Target, a DUF1795 domain-containing protein from Polyangiaceae: MSDYIIDEASISLPSGWFDRSLNVLGPEPTQDEFKVLISRNEQNGRSLDSFVDQQVKDLSQRLPWFEIQRRGERTVAGARALEVCSTFRDGKAEMFQHQVILAARGRFITITAASLKRVDEACSKTLEQLLATARFQTDR

Starting design, a 65-residue minibinder: MSDEDKLKEIVFRFKFPDGDEVEIRELVRNPNEKYIENTARILRAHFLTHPDYTSDDIEVEVEVQ

The predicted pose of the binder on its target:
Amino acid sequence: MSDYIIDEASISLPSGWFDRSLNVLGPEPTQDEFKVLISRNEQNGRSLDSFVDQQVKDLSQRLPWFEIQRRGERTVAGARALEVCSTFRDGKAEMFQHQVILAARGRFITITAASLKRVDEACSKTLEQLLATARFQTDR
Amino acid sequence: MSDEDKLKEIVFRFKFPDGDEVEIRELVRNPNEKYIENTARILRAHFLTHPDYTSDDIEVEVEVQ
């Protein structure tokens, strides 16, 4: 049994349940220039590097016109993270994703800035500004 | 009361070929079609790139309530 904690509450989860939550963040909905997504994957004994390597390999084999625009290592609130900027096509749509992935509390946390503009520098700059304010929670 | 102040609930349904469905609901003040379409595409792209979702063939349905 484990606690699932959000800012507003905690809930005790049954054995075998996983946190599959997705946070969708963005400016006022009537003017949608970008979205920031926060998602989670169980670490399951994988290193951050092997997780991201496998993800990139899978996407490059599966997604139409998948391209890595930039890839590297960085920090978020003093913690090591990996960074991937990519583009691909989904039908007629061109997708841009700027992803920052880190390990915390047995999970990989992926923070994605997403845009429908190929190689969207404004979207990436907004992500950088948000990450500059990031702090990890301690015990509550 | 004007239509400009009304909140509408947008339901994004993502149907996976294995039979799983994910539903994301958003309250939006005076939504327009471009916002809805862009949001659906961004969310679909998320599922296409998330390692826990193993499908290239995700059907998207949108309902405004």

The site is a face of target strands bearing Lys35, Leu37, Phe88, Asp90, Met95, Gln97 and Ala114. It is bordered by loops carrying Leu22, Pro29 and Leu116, and by helical residues including Gln55 and Arg62. The binder lays its helix across this face, with a strand and the loop after the helix reaching the margins.

Every structure here is a model, and every verdict on binding is computed rather than measured. Each variant is built on the current lead, the best design so far, and compared with it.

## Variant 1: Asp18Ser

Under Asp18Ser, predicted binding is essentially unaffected. Neither side chain at this binder loop position makes lasting contact with the target, so the lost charge probably has little to influence. The starting design remains the lead.

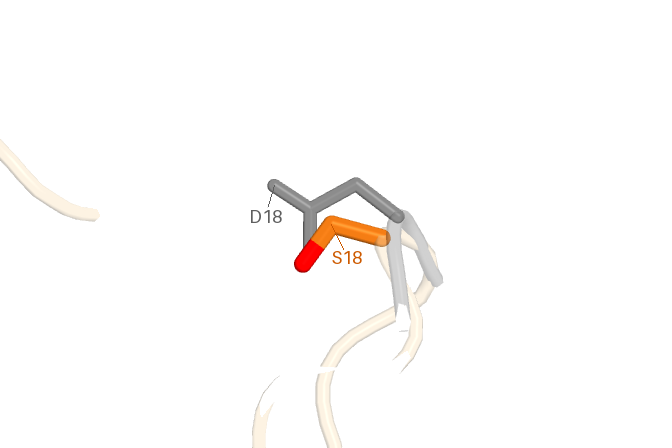
Asp18Ser, with no target residue near enough to draw; close-ups show the old side chain in gray, the new in orange and target residues in blue. Throughout, dashed lines are the polar contacts of just the one model drawn; the text goes by what most predictions agree on, which may be fewer bonds.

## Variant 2: Glu26Leu and Asp56Asn

Following Glu26Leu and Asp56Asn, predicted affinity increases. On the binder strand, Glu26 only grazes target Pro29 and Lys35, whereas Leu26 finds a hydrophobic partner in target Val24. In the loop, Asn56 trades the aspartate's salt bridge with target Arg62 for hydrogen bonds to both its side chain and its backbone, as suits an amide that can donate and accept. Either change could account for the gain, and both enter the lead.

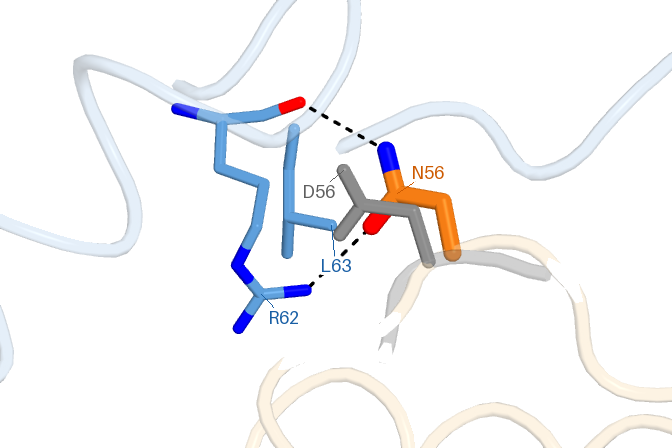
Asp56Asn beside target Arg62 and Leu63.

## Variant 3: Arg29Lys, Asn30Ser and Ile42Gln

According to the model, Arg29Lys, Asn30Ser and Ile42Gln together likely diminish binding. Binder positions 29 and 30 stay marginal. On the helix, Gln42 keeps the isoleucine's contacts with target Lys35, Ala114 and Leu116, and adds hydrogen bonds to Lys35 and the Glu33 backbone. These may not repay the cost of burying an amide among largely nonpolar neighbors. The edits are dropped.

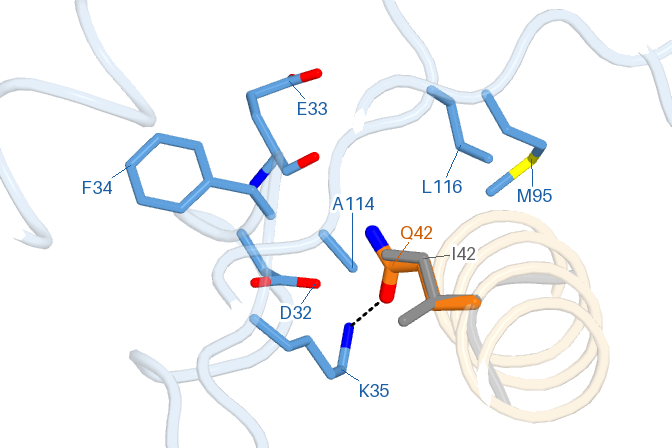
Ile42Gln among target Glu33, Lys35, Ala114 and Leu116.

## Variant 4: Ile42His, His46Asn and Asp52His

With Ile42His, His46Asn and Asp52His, computed affinity falls far below that of the current lead. His42 brings a polar ring to the isoleucine's patch, while the shorter Asn46 retains target Leu37 but loses Leu22. Loop position 52 remains peripheral. The two helix edits are plausible causes, though neither is isolated, and the lead stands.

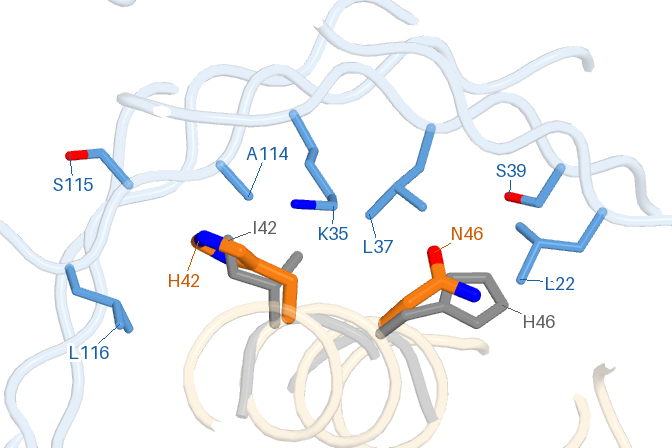
Ile42His and His46Asn with target Leu22, Lys35, Leu37, Ala114 and Leu116.

## Variant 5: Ser2Leu

The Ser2Leu variant should, by prediction, bind about as well as the current lead. Neither residue at the binder's N-terminus engages the target, so the added hydrophobic surface has no partner. The edit is not kept.

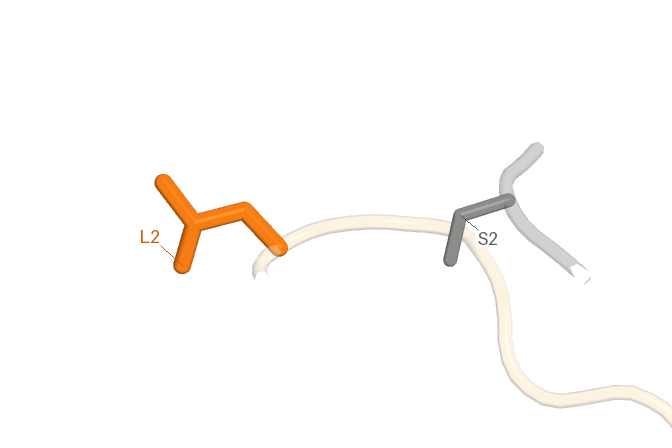
Ser2Leu, with the old binder laid onto the new pose and no target residue near enough to draw.

## Variant 6: Leu48Phe

For Leu48Phe, predicted binding is much lower. Near the end of the binder helix, Leu48 rests against target Asp90 and makes a backbone hydrogen bond to Arg62. Phe48 loses both and meets target Leu63 instead, while binder Arg44 and Thr49 also lose some packing. The rigid ring seems to disturb the seating of this end of the helix, and leucine stays.

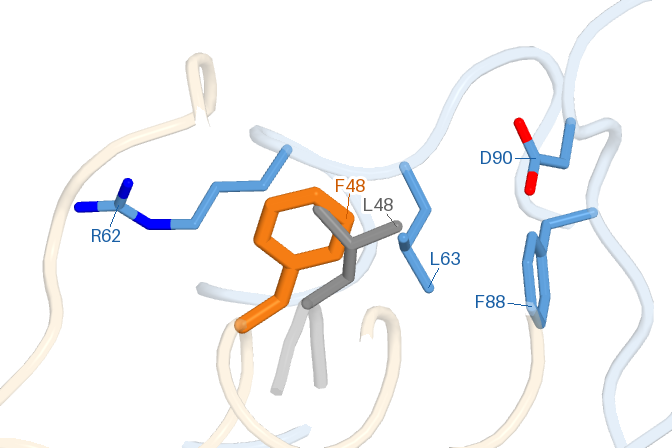
Leu48Phe near target Arg62, Leu63, Phe88 and Asp90.

## Variant 7: His50Gln

Under His50Gln, modelled binding is about unchanged. Both polar residues only skim the target around Asn41 and Gln55, just beyond the binder helix. Binder Leu26 loses target Val24 and binder Thr49 loses target Gln97, which suggests that neither contact is indispensable. The lead is unchanged.

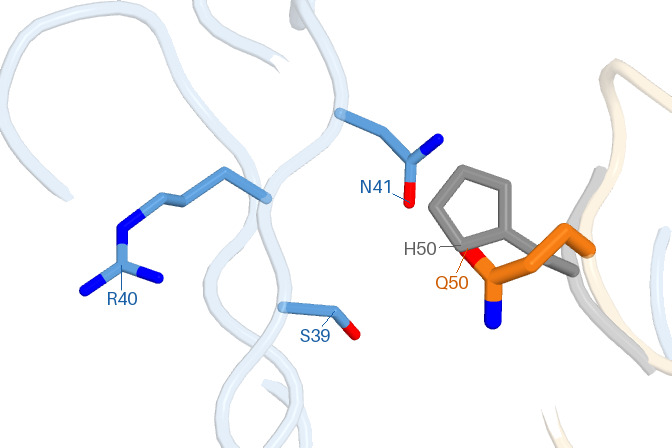
His50Gln beside target Ser39, Arg40 and Asn41.

## Variant 8: Thr39Glu and Thr54Ile

Following Thr39Glu and Thr54Ile, predicted affinity decreases sharply. Helix residue Thr39 both lies against target Lys35 and hydrogen-bonds to it. Glu39 forms a salt bridge but gives up the packing, and binder Leu26, Tyr35 and Ile42 each lose a contact. Loop position 54 remains at the fringe. The charge pair may be a poor exchange for close fit, and neither edit is kept.

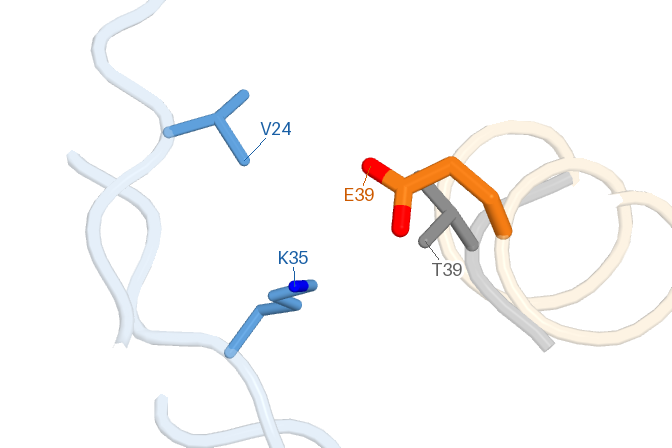
Thr39Glu with target Val24 and Lys35.

## Variant 9: Val28Ile and Ala45Arg

The model indicates that Val28Ile with Ala45Arg likely weakens binding greatly. It cannot place this binder reliably, so new contacts are unknown. In the current lead, strand residue Val28 touches target Pro29, and helix residue Ala45 sits against target Met95. A long, charged arginine probably cannot fit the alanine's space, although the isoleucine may contribute. Both are discarded.

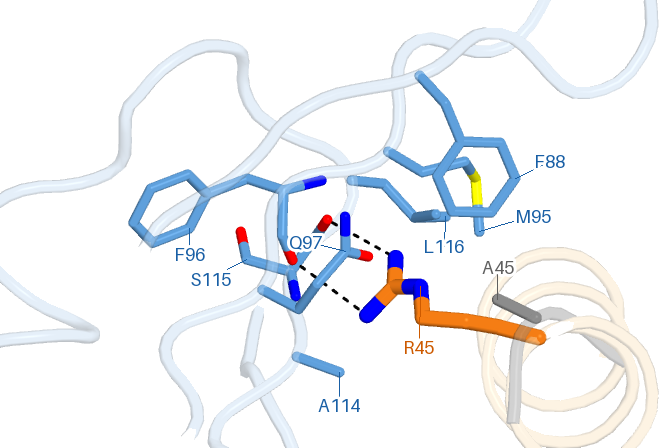
Ala45Arg with target Phe88, Met95, Gln97 and Ala114.

## Variant 10: Pro31Leu, Arg44Trp and His50Ser

With Pro31Leu, Arg44Trp and His50Ser, computed affinity is greatly diminished. Trp44 lies against target Phe88 and Asp90 but cannot reproduce the arginine's salt bridge, even though binder Arg41 now pairs with Asp90. The two loop edits alter only glancing contacts, but removing a proline may also loosen the binder. The causes cannot be separated, and the lead stands.

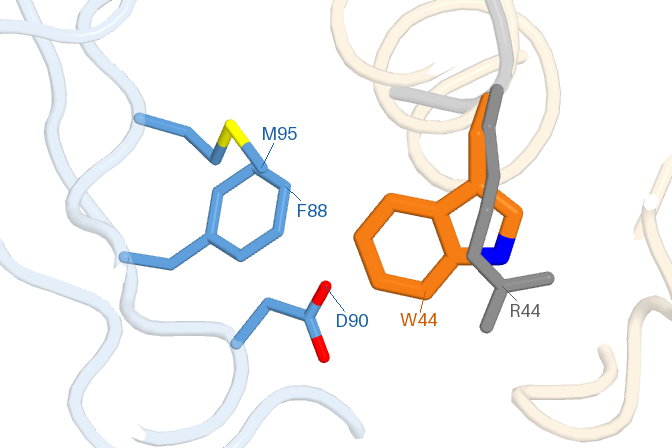
Arg44Trp against target Phe88, Asp90 and Met95.

## Variant 11: His46Leu

The His46Leu variant is expected to bind far less tightly than the current lead. On the helix, His46 spans target Leu22 and Leu37; leucine reaches only Leu37. Binder Thr39 also loses its hydrogen bond to target Lys35, and binder Leu48 shifts away from target Asp90. Asn46 likewise missed Leu22, so the ring's shape may matter more than hydrophobicity. Histidine stays.

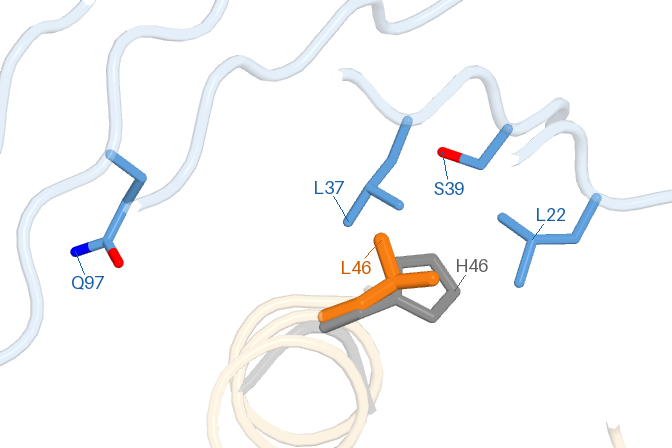
His46Leu with target Leu22, Leu37, Ser39 and Gln97.

## Variant 12: Asp5Met and Asn30Gly

For Asp5Met with Asn30Gly, predicted binding is much lower. Both lie in binder loops. Met5 gains contact with target Pro29, while Gly30 loses its faint touch there, and binder Leu26 and Val28 part from target Val24 and Pro29. This edge rearranges, but the contacts do not clearly explain so large a loss. Neither edit is kept.

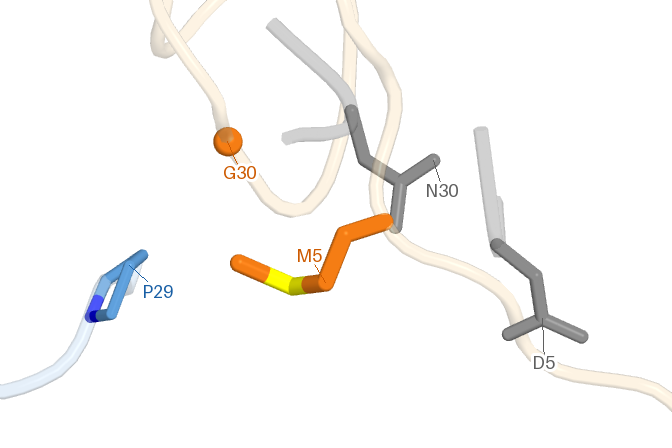
Asp5Met and Asn30Gly near target Pro29, with the old binder laid onto the new pose.

## Variant 13: Arg29Lys, Asn38Tyr and Ala45Leu

Under Arg29Lys, Asn38Tyr and Ala45Leu, modelled binding is far worse. Lys29 remains marginal, but both helix edits add contacts: Tyr38 hydrogen-bonds to the target backbone at Glu33 and Phe34, and Leu45 reaches target Phe88 and Ala114. Meanwhile, binder Thr39 loses its hydrogen bond to target Lys35, and binder Ile42 leaves target Leu116. The extra bulk may displace the helix. The lead is unchanged.

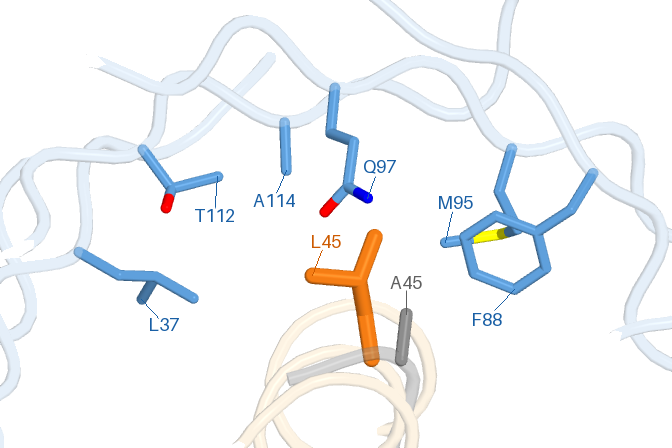
Ala45Leu among target Leu37, Phe88, Met95, Gln97 and Ala114.

## Variant 14: Tyr35Glu

Following Tyr35Glu, predicted affinity decreases. Early in the binder helix, the tyrosine covers target Pro29, Asp32 and Lys35. Glutamate engages only target Thr30, and the hydrogen bond from binder Thr39 to target Lys35 disappears. A broad ring appears to suit this edge better than a flexible acid, and tyrosine stays.

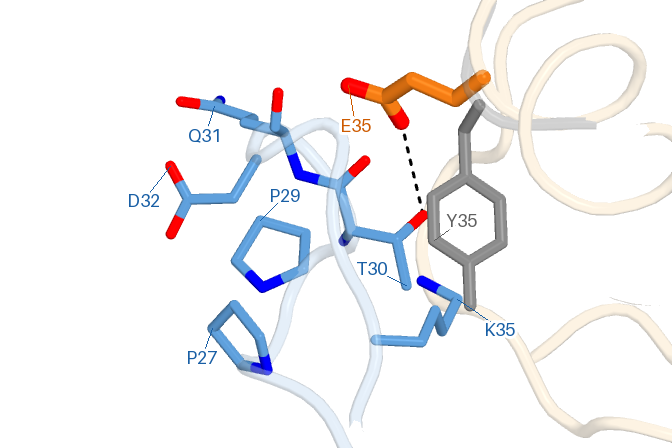
Tyr35Glu beside target Pro29, Thr30, Asp32 and Lys35.

## Variant 15: Ile42Val

According to the model, Ile42Val likely diminishes binding. Valine, one carbon shorter, still meets target Lys35 and Ala114 but no longer reaches Leu116. This single edit suggests that the patch rewards the isoleucine's full length, which the lead retains.

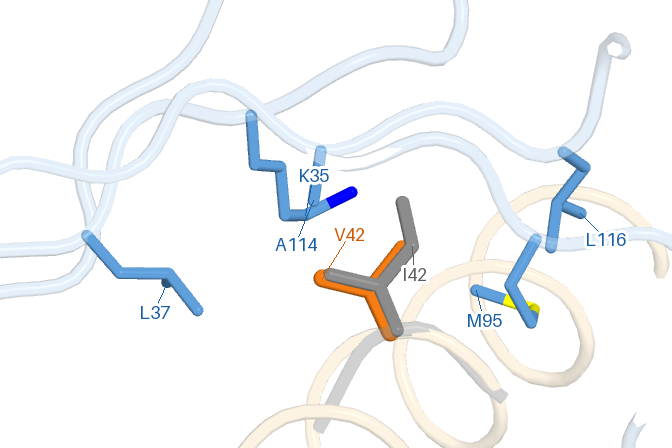
Ile42Val with target Lys35, Ala114 and Leu116.

## Variant 16: Phe47Tyr

With Phe47Tyr, computed affinity improves over the current lead. Helix residue Phe47 has no persistent target contact, and tyrosine only brushes target Leu22. The hydroxyl may suit a partly exposed position, but so faint a contact does not explain the gain. Tyr47 joins the lead.

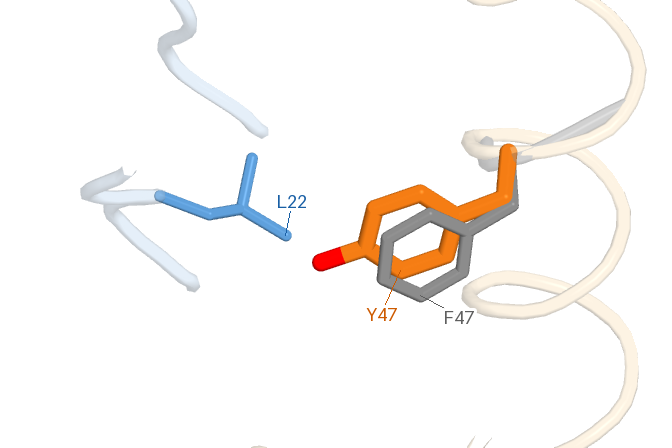
Phe47Tyr near target Leu22.

## Variant 17: Arg41Lys, Ala45Gly and His50Asp

The variant with Arg41Lys, Ala45Gly and His50Asp is expected to bind more tightly than the current lead. Lys41 keeps target Leu116 but loses Ala93. Gly45 gives up the methyl contact with target Met95 and gains a backbone hydrogen bond to Gln97, perhaps because the helix can approach more closely. Asp50 turns a glancing contact with target Asn41 into a hydrogen bond. All three are carried forward and share the credit.

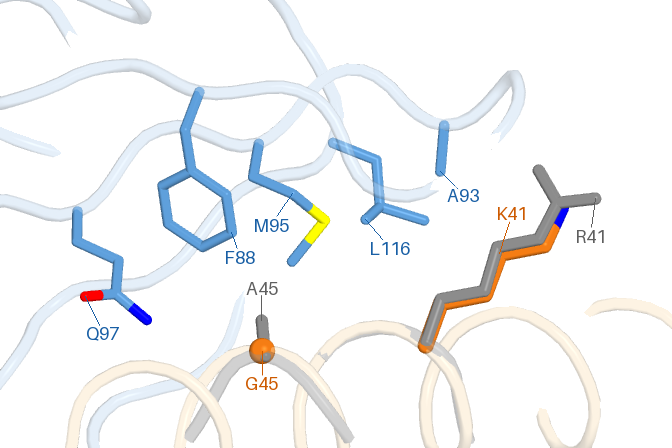
Arg41Lys and Ala45Gly with target Ala93, Met95, Gln97 and Leu116.

## Variant 18: Tyr47His and Leu48Thr

For Tyr47His with Leu48Thr, predicted binding is lower. His47 no longer touches target Leu22, and binder Ile24 loses that residue too. Thr48 preserves the backbone bond to target Arg62 and adds a hydrogen bond to Asp90. That gain may not offset the uncovering of Leu22 or the loss of leucine's nonpolar bulk. Neither edit is kept.

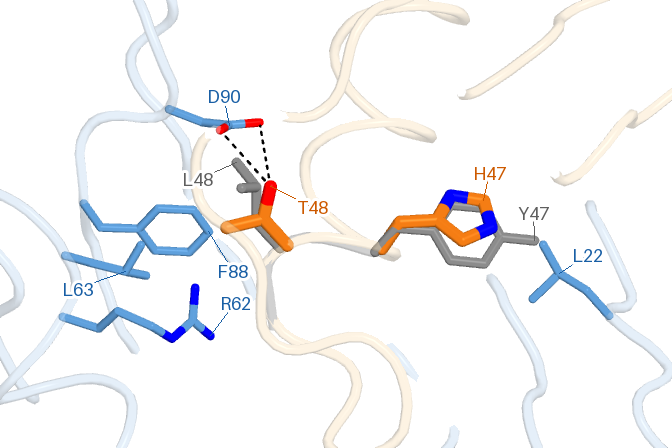
Leu48Thr and Tyr47His with target Leu22, Arg62, Leu63 and Asp90.

## What the target asks of a binder

The best design is variant 17, which carries Glu26Leu, Arg41Lys, Ala45Gly, Phe47Tyr, His50Asp and Asp56Asn. Its interface is modelled with confidence, and its predicted binding is far better than that of the starting design.

Final sequence: MSDEDKLKEIVFRFKFPDGDEVEIRLLVRNPNEKYIENTAKILRGHYLTDPDYTSNDIEVEVEVQ

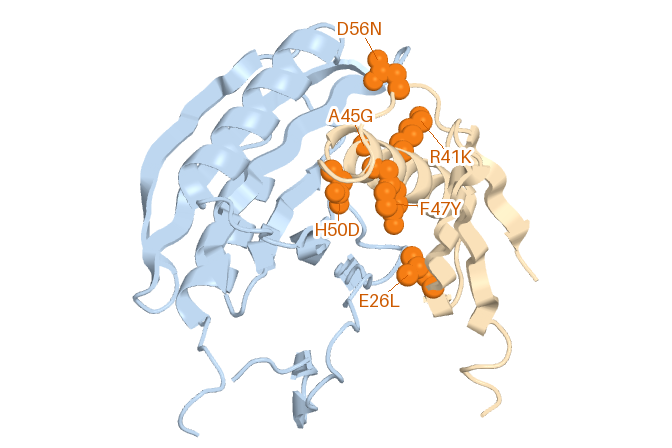
The final complex, with the target in pale blue, the binder in pale orange and side chains that differ from the start as orange spheres.

The predictions favor a closely seated helix with side chains of well-matched size. Single edits support binder Tyr35 over target Pro29, Asp32 and Lys35; Ile42 reaching target Leu116; His46 spanning target Leu22 and Leu37; tyrosine at 47; and leucine rather than phenylalanine at 48, beside target Arg62 and Asp90.

Grouped edits point, less certainly, to a compact polar residue at binder position 39 against target Lys35, arginine at 44 for target Asp90, and glycine or alanine at 45. They also favor a hydrophobe at 26 for target Val24, and hydrogen-bonding residues at 50 and 56 for target Asn41 and Arg62. Binder Thr49 contacts target Gln55, Leu59, Phe88 and Gln97, but no variant tests it.

The predictions argue against bulk at binder positions 45 and 48, polar or shorter residues at 42, and removal of the rings at 35 and 46. A new hydrogen bond or salt bridge is not enough when the surrounding fit suffers, and the edits at positions 2 and 18, away from the interface, offer no predicted benefit.